# A nanobody against a Chloroflexota nucleotidyl transferase domain protein

The target was a polymerase nucleotidyl transferase domain-containing protein from Chloroflexota, possibly just one domain of it.

Target sequence: MNFDQIRQFAPQLFKIAQKYGILKIYVFGSIARGNSTLQSDVDFLVEMQEGRSLFGIAGFGYEAEKLLGIRVDVVPLSTLVHINDQEFVVNIQKEAIAL

Starting nanobody, numbered sequentially along the chain: QVQLQESGGGLVMTGGSLRLSCAVSGRTSGIDAIAWFRQAPGKEREFVSGMILSNGKTYSADSVKDRFTISRDKTKNTVYLQMNSLKPEDTAVYYCAALVLRLSRRSELPGYISYWGQGTQVTVSS

A model of the two together, with the target as the first chain:
């Protein structure tokens, strides 16, 4: 699955995100770089509404996987703050594409 | 490679109680949270109650917070949902979910993946 195919699901993904307290969705990884395969996971970077618990990530991940028919990894933006390798963090932020 | 198995569902009268169990097996290191969700026929799956395993802090949906209690037995790797004062609107398939922090193989960025059980039916009759 490529980025253009995922973008076609954006309205449905935004509905799911709203249900679980997710404000913004970005795609990163192989799909964002344009080198995905049919076996590629979808890597989402998400901005959680302040005060929301991690349980929304489970709900979003489940419904996104059912919608897309492929495995989904979900990374909250807050986890980037805890990564020591700042060059790595900057590279992820540069490649991420907003839906 | 986390496996979840729910049990304890069944038929119960309005006002009754049930205790659901979620047995967790496989690679249980790295589980950050365990939660219960439910899905009634024709409705979307919704959050019921969850626990952060590192500190034991619990959260429940407003509709159940005074009736349902989540708890954990660390020695059995089991999480429970005690459901009291059951109502017909509590009728649903109840799912246990585990939220696991792991590195993405492609980006080496820590991310969450969720594992789910197959569900257990709870039916509340009037």
């Amino acid at each position: 699955m490529n980025f253009d195919q995922i973008r076609q699901f954006a309205p449905q993904l935004f509905k799911i995100a709203q249900k679980y307290g997710i404000l913004k969705i970005y795609v990163f990884g192989s799909i964002a770089r344009g080198n995905s395969t049919l076996q590629s996971d979808v890597d989402f970077l998400v901005e959680m509404q302040e005060g929301r618990s991690l349980f929304g990530i489970a709900g979003f991940g489940y419904e996104a996987e059912k919608l897309l028919g492929i495995r989904v990894d979900v990374v909250p933006l807050s986890t980037l703050v805890h990564i020591n390798d700042q060059e790595f963090v900057v590279n992820i932020q540069k490649e991420a594409i907003a839906l | 490679q986390v496996q979840l198995q729910e049990s304890g569902g069944g038929l119960v009268m309005t006002g009754g109680s049930l205790r659901l169990s979620c047995a967790v097996s496989g690679r249980t290191s790295g589980i950050d949270a365990i939660a219960w969700f439910r899905q009634a026929p024709g409705k979307e799956r919704e959050f019921v109650s969850g626990m952060i395993l590192s500190n034991g802090k619990t959260y429940s949906a407003d509709s159940v917070k005074d009736r349902f209690t989540i708890s954990r037995d660390k020695t059995k790797n089991t999480v429970y949902l005690q459901m009291n004062s059951l109502k017909p609107e509590d009728t649903a398939v109840y799912y246990c979910a585990a939220l696991v922090l792991r590195l993405s193989r492609r980006s080496e960025l820590p991310g969450y993946i969720s594992y789910w059980g197959q569900g257990t039916q709870v039916t509340v009759s009037s």

All structures and binding outcomes here are computed predictions, with no experimental measurements behind them.

## Step 1: Arginine 106 to tyrosine

All told, the variant with arginine 106 changed to tyrosine was predicted to bind about as well as the starting nanobody. This CDR3 arginine had touched and hydrogen-bonded to the target's Ser30, whereas the tyrosine lay against target Phe88. A polar contact seemed to have been traded evenly for an aromatic one, and the starting design remained the template.

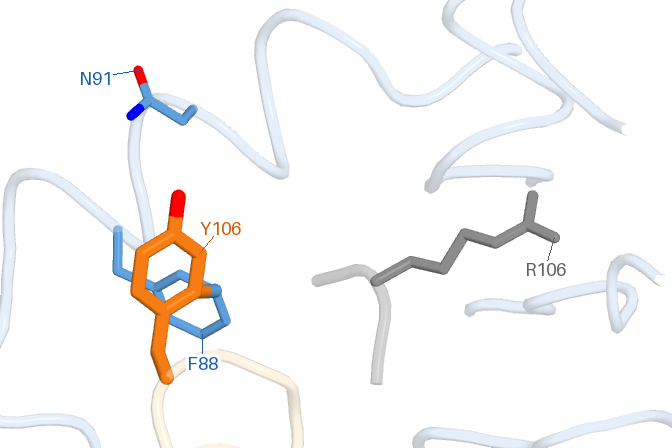
Arginine 106 to tyrosine near target Phe88 and Asn91, with the old binder overlaid on the new pose, the old side chain gray, the new one orange and target residues blue. These views use one predicted model apiece and draw its polar contacts as dashes; the text goes by what most predictions agree on, which may be fewer bonds.

## Step 2: Leucine 99 to isoleucine

Changing leucine 99 to isoleucine in CDR3 impaired predicted binding. The leucine had nestled against Leu54, Ile57 and Ala58, a nonpolar helical patch on the target. The variant could not be placed reliably, so its contacts were unknown. Isoleucine is just as hydrophobic but branches nearer the backbone, which suggested that shape mattered here. Leu99 stayed.

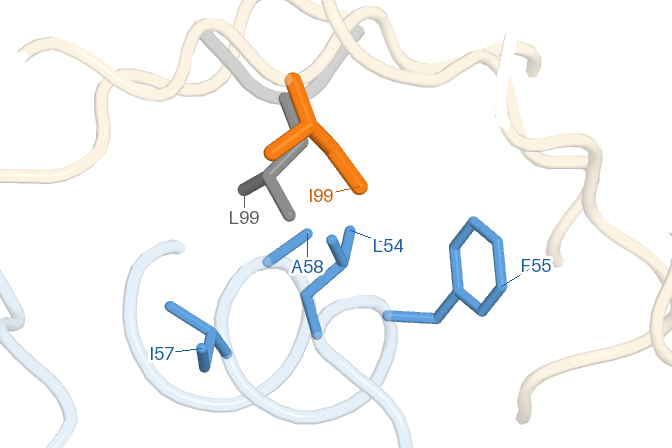
Leucine 99 to isoleucine, with target Leu54, Phe55, Ile57 and Ala58.

## Step 3: Tyrosine 112 to leucine

With tyrosine 112 swapped to leucine, the binder was expected to bind far less readily. This CDR3 tyrosine had rested on the target's Leu54, Ile57 and Pro76, while its backbone hydrogen-bonded to that of target Val74. No trustworthy pose emerged for the variant. Leucine can make the same backbone bond, so the likelier loss was the broad ring that had bridged helix and strand. The template kept Tyr112.

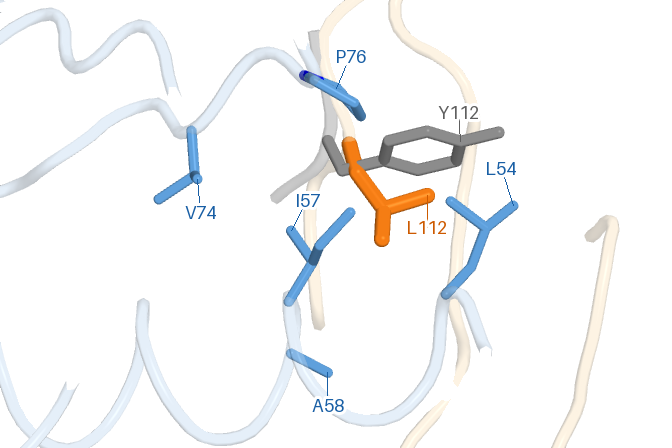
Tyrosine 112 to leucine, with target Leu54, Ile57, Ala58, Val74 and Pro76.

## Step 4: Isoleucine 113 to arginine

For isoleucine 113 to arginine, also in CDR3, predicted binding was higher. The isoleucine had only grazed the target's Arg71 and Asp73. The arginine formed salt bridges with target Asp41 and Asp73 and lay along Arg71. Pairing with the aspartates apparently outweighed the nearby positive charge, and this variant became the template.

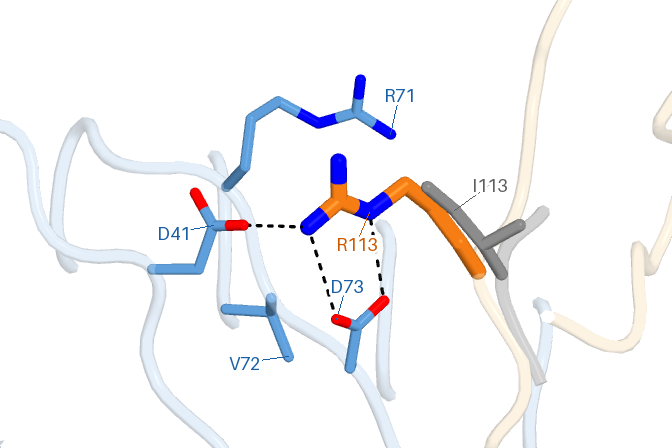
Isoleucine 113 to arginine, with target Asp41, Arg71, Val72 and Asp73.

## Step 5: Serine 114 to histidine

When serine 114 was changed to histidine, the modelled binder bound much worse. The CDR3 serine had touched target Ala58 and made a backbone hydrogen bond to Arg71. Histidine lost that bond but kept Ala58, reached target Gly61, Tyr62 and Glu65, and hydrogen-bonded to Glu65 and the Gly61 backbone. The richer contacts did not explain the drop, though the ring may have crowded the helix. Ser114 was retained.

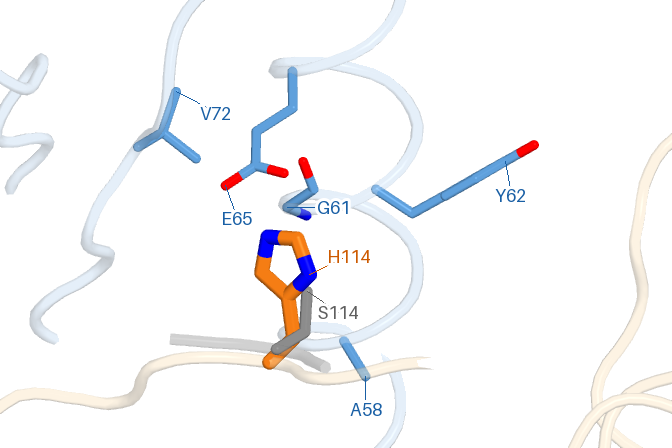
Serine 114 to histidine, with target Ala58, Gly61, Tyr62, Glu65 and Val72.

## Step 6: Leucine 99 to arginine

Leucine 99 to arginine sent predicted affinity sharply down. The leucine's fit against target Leu54, Ile57 and Ala58 gave way to a complex too uncertain to interpret. Burying a charge on that nonpolar patch would probably be costly. Since isoleucine had also fallen short, the site seemed to need both leucine's chemistry and its shape, and the template was unchanged.

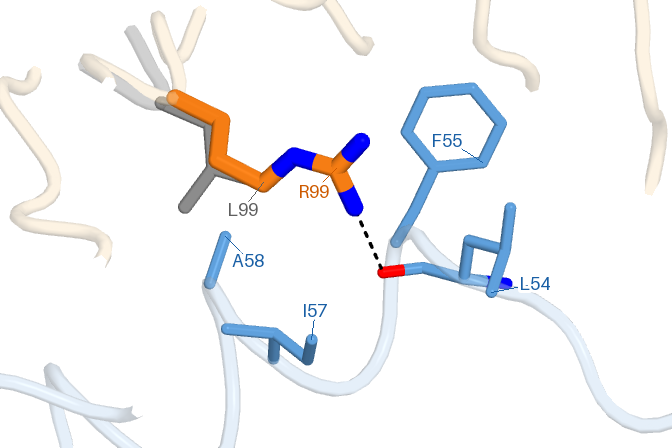
Leucine 99 to arginine, with target Leu54, Phe55, Ile57 and Ala58.

## Step 7: Glutamate 108 to glutamine

On balance, the glutamate 108 to glutamine variant bound no differently in the prediction. The CDR3 glutamate had sat near the like-charged Asp43 of the target, while the neutral glutamine leaned on target Phe88. Removing the apparent repulsion bought nothing, perhaps because water already screened it. The swap was not kept.

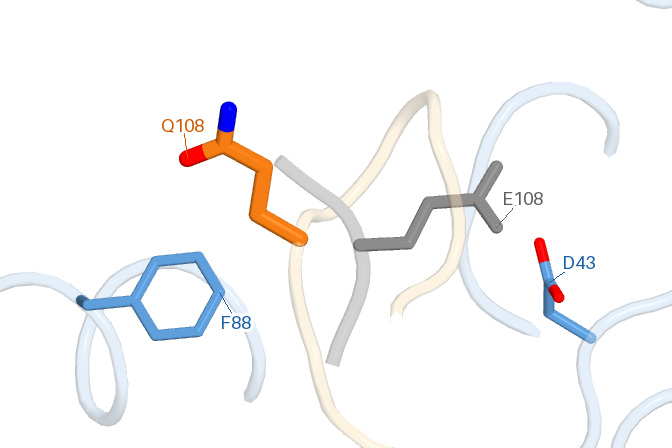
Glutamate 108 to glutamine, with target Asp43 and Phe88.

## Step 8: Serine 104 to leucine

Replacing serine 104 with leucine enhanced computed binding. This CDR3 serine had made no consistent contact, whereas the leucine reached target Asp73. The binder's Arg105 also settled against target Phe88 and Ile92, although close to the positive Arg33, and its Leu109 left target Leu80. Leucine is no natural partner for aspartate, so the gain may have come from a resettling of the loop. The variant became the template.

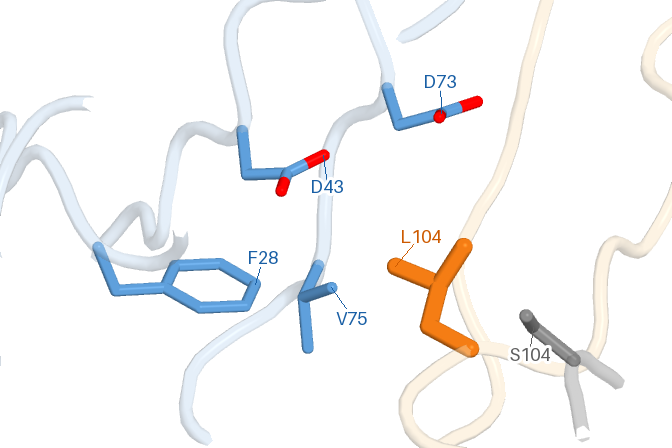
Serine 104 to leucine, with target Phe28, Asp43, Asp73 and Val75.

## Step 9: Arginine 105 to serine

After arginine 105 was swapped to serine, the binder was predicted to bind much as before. The CDR3 arginine had touched target Phe88 and Ile92 and formed a salt bridge with Glu95, while lying near Arg33. Serine kept only Phe88. Elsewhere, the binder's Arg45 gained a backbone hydrogen bond to target Tyr20, and its Glu108 approached the like-charged Asp85. The arginine's attraction and repulsion may have roughly cancelled. Arg105 stayed.

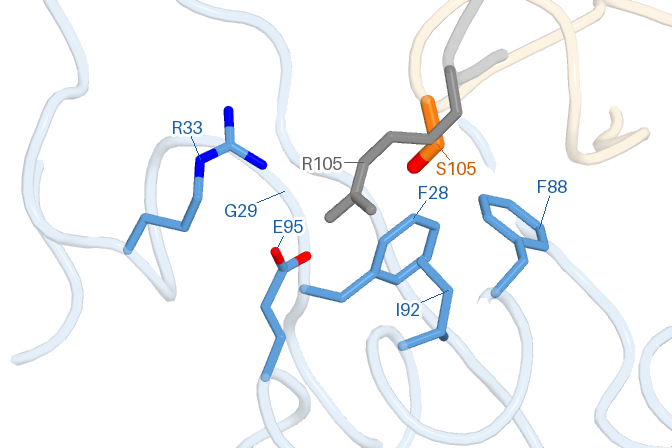
Arginine 105 to serine, with target Phe28, Gly29, Arg33, Phe88, Ile92 and Glu95.

## Step 10: Arginine 105 to leucine

For arginine 105 to leucine, modelled binding held steady. Leucine gave up the charge interactions with target Glu95 and Arg33, kept Phe88 and Ile92, and added Phe28. The binder's Leu109 also reached Ile92, and the bond from its Arg45 to target Tyr20 reappeared. With charged, small and hydrophobic residues all faring alike, position 105 looked permissive. The template did not change.

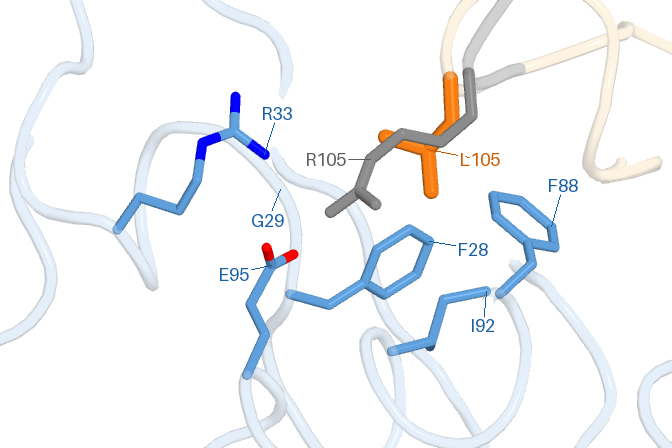
Arginine 105 to leucine, with target Phe28, Gly29, Arg33, Phe88, Ile92 and Glu95.

## Step 11: Glycine 111 to alanine

Once glycine 111 was changed to alanine, the binder was expected to bind better. The glycine had brushed target Val74 and Val75, and the alanine did little more, also skimming Asp73. Binder Leu104 lost Asp73, Arg105 lost target Ile92, and Glu108 drew near target Asp85. These contacts did not account for the gain, but alanine restricts the backbone and may have steadied CDR3 beside Tyr112. Ala111 entered the template.

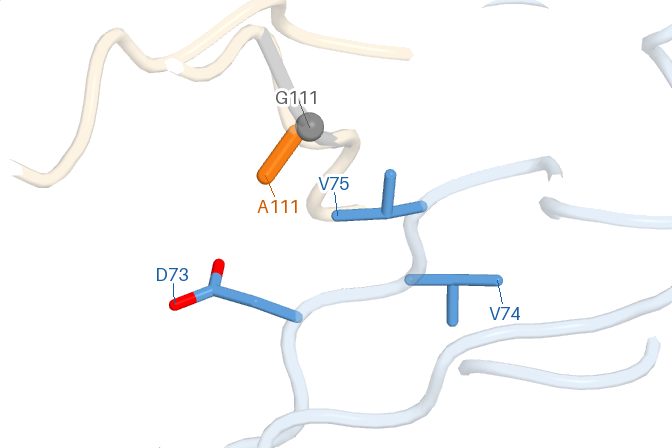
Glycine 111 to alanine, with target Asp73, Val74 and Val75.

## Step 12: Arginine 113 to valine

Overall, the arginine 113 to valine variant was predicted to bind far more weakly. Valine still touched target Asp73, but lost the salt bridges to Asp41 and Asp73 and the contact with Arg71. Like the original isoleucine, it was short of arginine's reach and had no charge, which supported the idea that this acidic site rewarded a long, basic side chain. Arg113 remained.

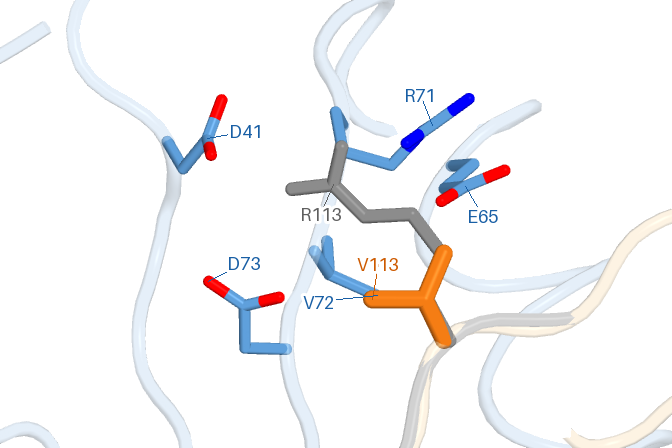
Arginine 113 to valine, with target Asp41, Glu65, Arg71, Val72 and Asp73.

## Step 13: Methionine 51 to tyrosine

Exchanging methionine 51 for tyrosine in CDR2 had no net effect on computed binding. Both residues made only glancing contact with target Phe55, so the new ring apparently could not exploit its aromatic neighbour. The template kept methionine.

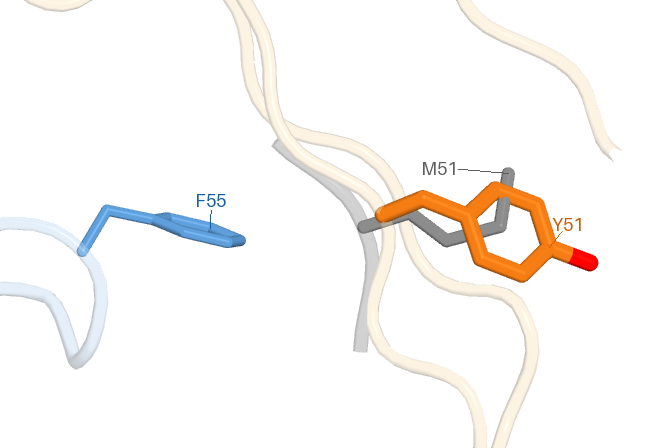
Methionine 51 to tyrosine, with target Phe55.

## Step 14: Leucine 109 to valine

With leucine 109 shortened to valine, the modelled binder bound less readily. The CDR3 leucine had lain among target Phe28, Val75 and Phe88. Valine kept Val75 and Phe88 and picked up Ile92, leaving Phe28 to binder Leu104. The binder's Arg102 no longer rested on target Asp73, and its Arg105 moved away from both Glu95 and Arg33. The shorter side chain probably filled the hydrophobic hollow less well and shifted the loop. Leu109 was retained.

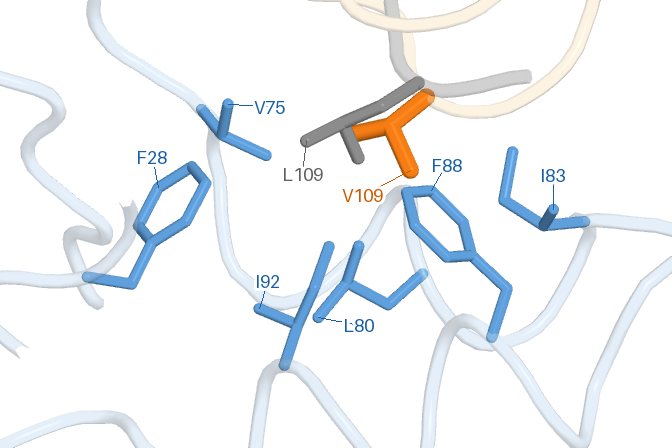
Leucine 109 to valine, with target Phe28, Val75, Leu80, Ile83, Phe88 and Ile92.

## Step 15: Glycine 50 to arginine

For glycine 50 to arginine in CDR2, predicted binding was much lower. The glycine had sat just at the edge of target Phe55, while the arginine merely grazed Leu54. The binder's Ala33, Ala35 and Ile52 all lost Phe55; its Phe37 met that ring instead, and Ile52 moved to Leu54. Glycine had probably left room for Phe55, which the bulky, charged arginine displaced. The swap was dropped.

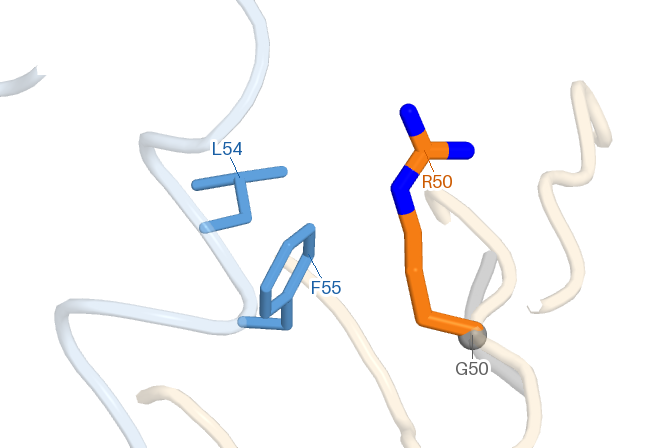
Glycine 50 to arginine, with target Leu54 and Phe55.

## Step 16: Aspartate 32 to tyrosine

When aspartate 32 in CDR1 was changed to tyrosine, the binder was expected to bind about equally well. Tyrosine turned a faint touch on target Leu54 into proper packing, and binder Ser114 gained a hydrogen bond to the backbone of target Ala58. The additions may have been too peripheral to matter, and Asp32 stayed.

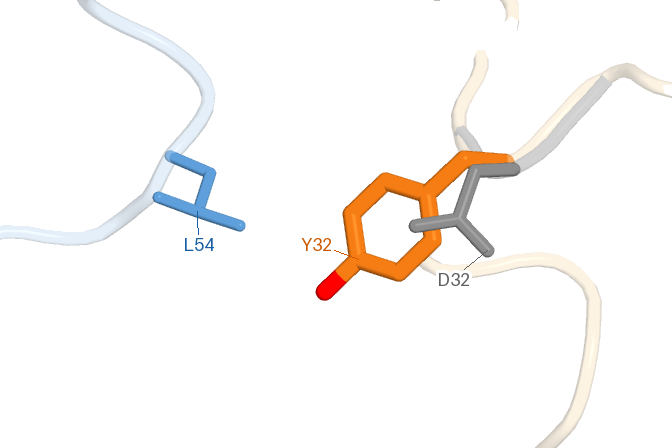
Aspartate 32 to tyrosine, with target Leu54.

## The resulting design and the target's preferences

The best design carried three CDR3 swaps: isoleucine 113 to arginine, serine 104 to leucine and glycine 111 to alanine. It was predicted to bind far better than the starting nanobody, with a confidently modelled interface.

Final sequence: QVQLQESGGGLVMTGGSLRLSCAVSGRTSGIDAIAWFRQAPGKEREFVSGMILSNGKTYSADSVKDRFTISRDKTKNTVYLQMNSLKPEDTAVYYCAALVLRLLRRSELPAYRSYWGQGTQVTVSS

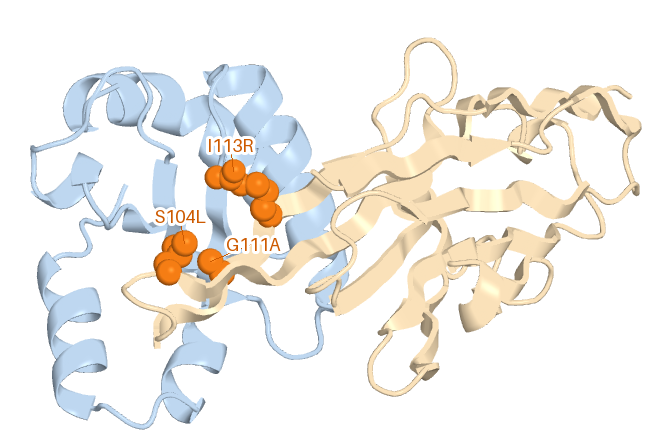
The whole final complex, with the target pale blue, the binder pale orange and the side chains that differ from the start as orange spheres.

The predictions favored a close nonpolar fit to the target's helix around Leu54 to Ala58, with leucine at binder position 99 and the ring of Tyr112, whose backbone also paired with target Val74. Target Phe55 sat among the binder's Ala33, Ala35, Phe47, Ile52 and Tyr59, where Gly50 appeared to leave it room. Framework residues Phe37, Glu44, Arg45 and Trp116 extended the interface across target Ala58, Tyr62, Lys19 and Tyr20, though they were never varied.

On the neighbouring surface, the predictions favored a full-length leucine at 109 against target Phe28, Val75 and Phe88, and arginine at 113 for target Asp41 and Asp73, the latter also paired with binder Arg102. Leu104 and Ala111 made little direct contact in the final model and may have helped by shaping the loop.

Binder positions 32, 51, 105, 106 and 108 tolerated the swaps tried without predicted gain. The changes to avoid, by these predictions, were charge or altered branching at 99, loss of the ring at 112, a shorter side chain at 109, a short nonpolar one at 113, and bulk at 50 or 114, even where it added contacts.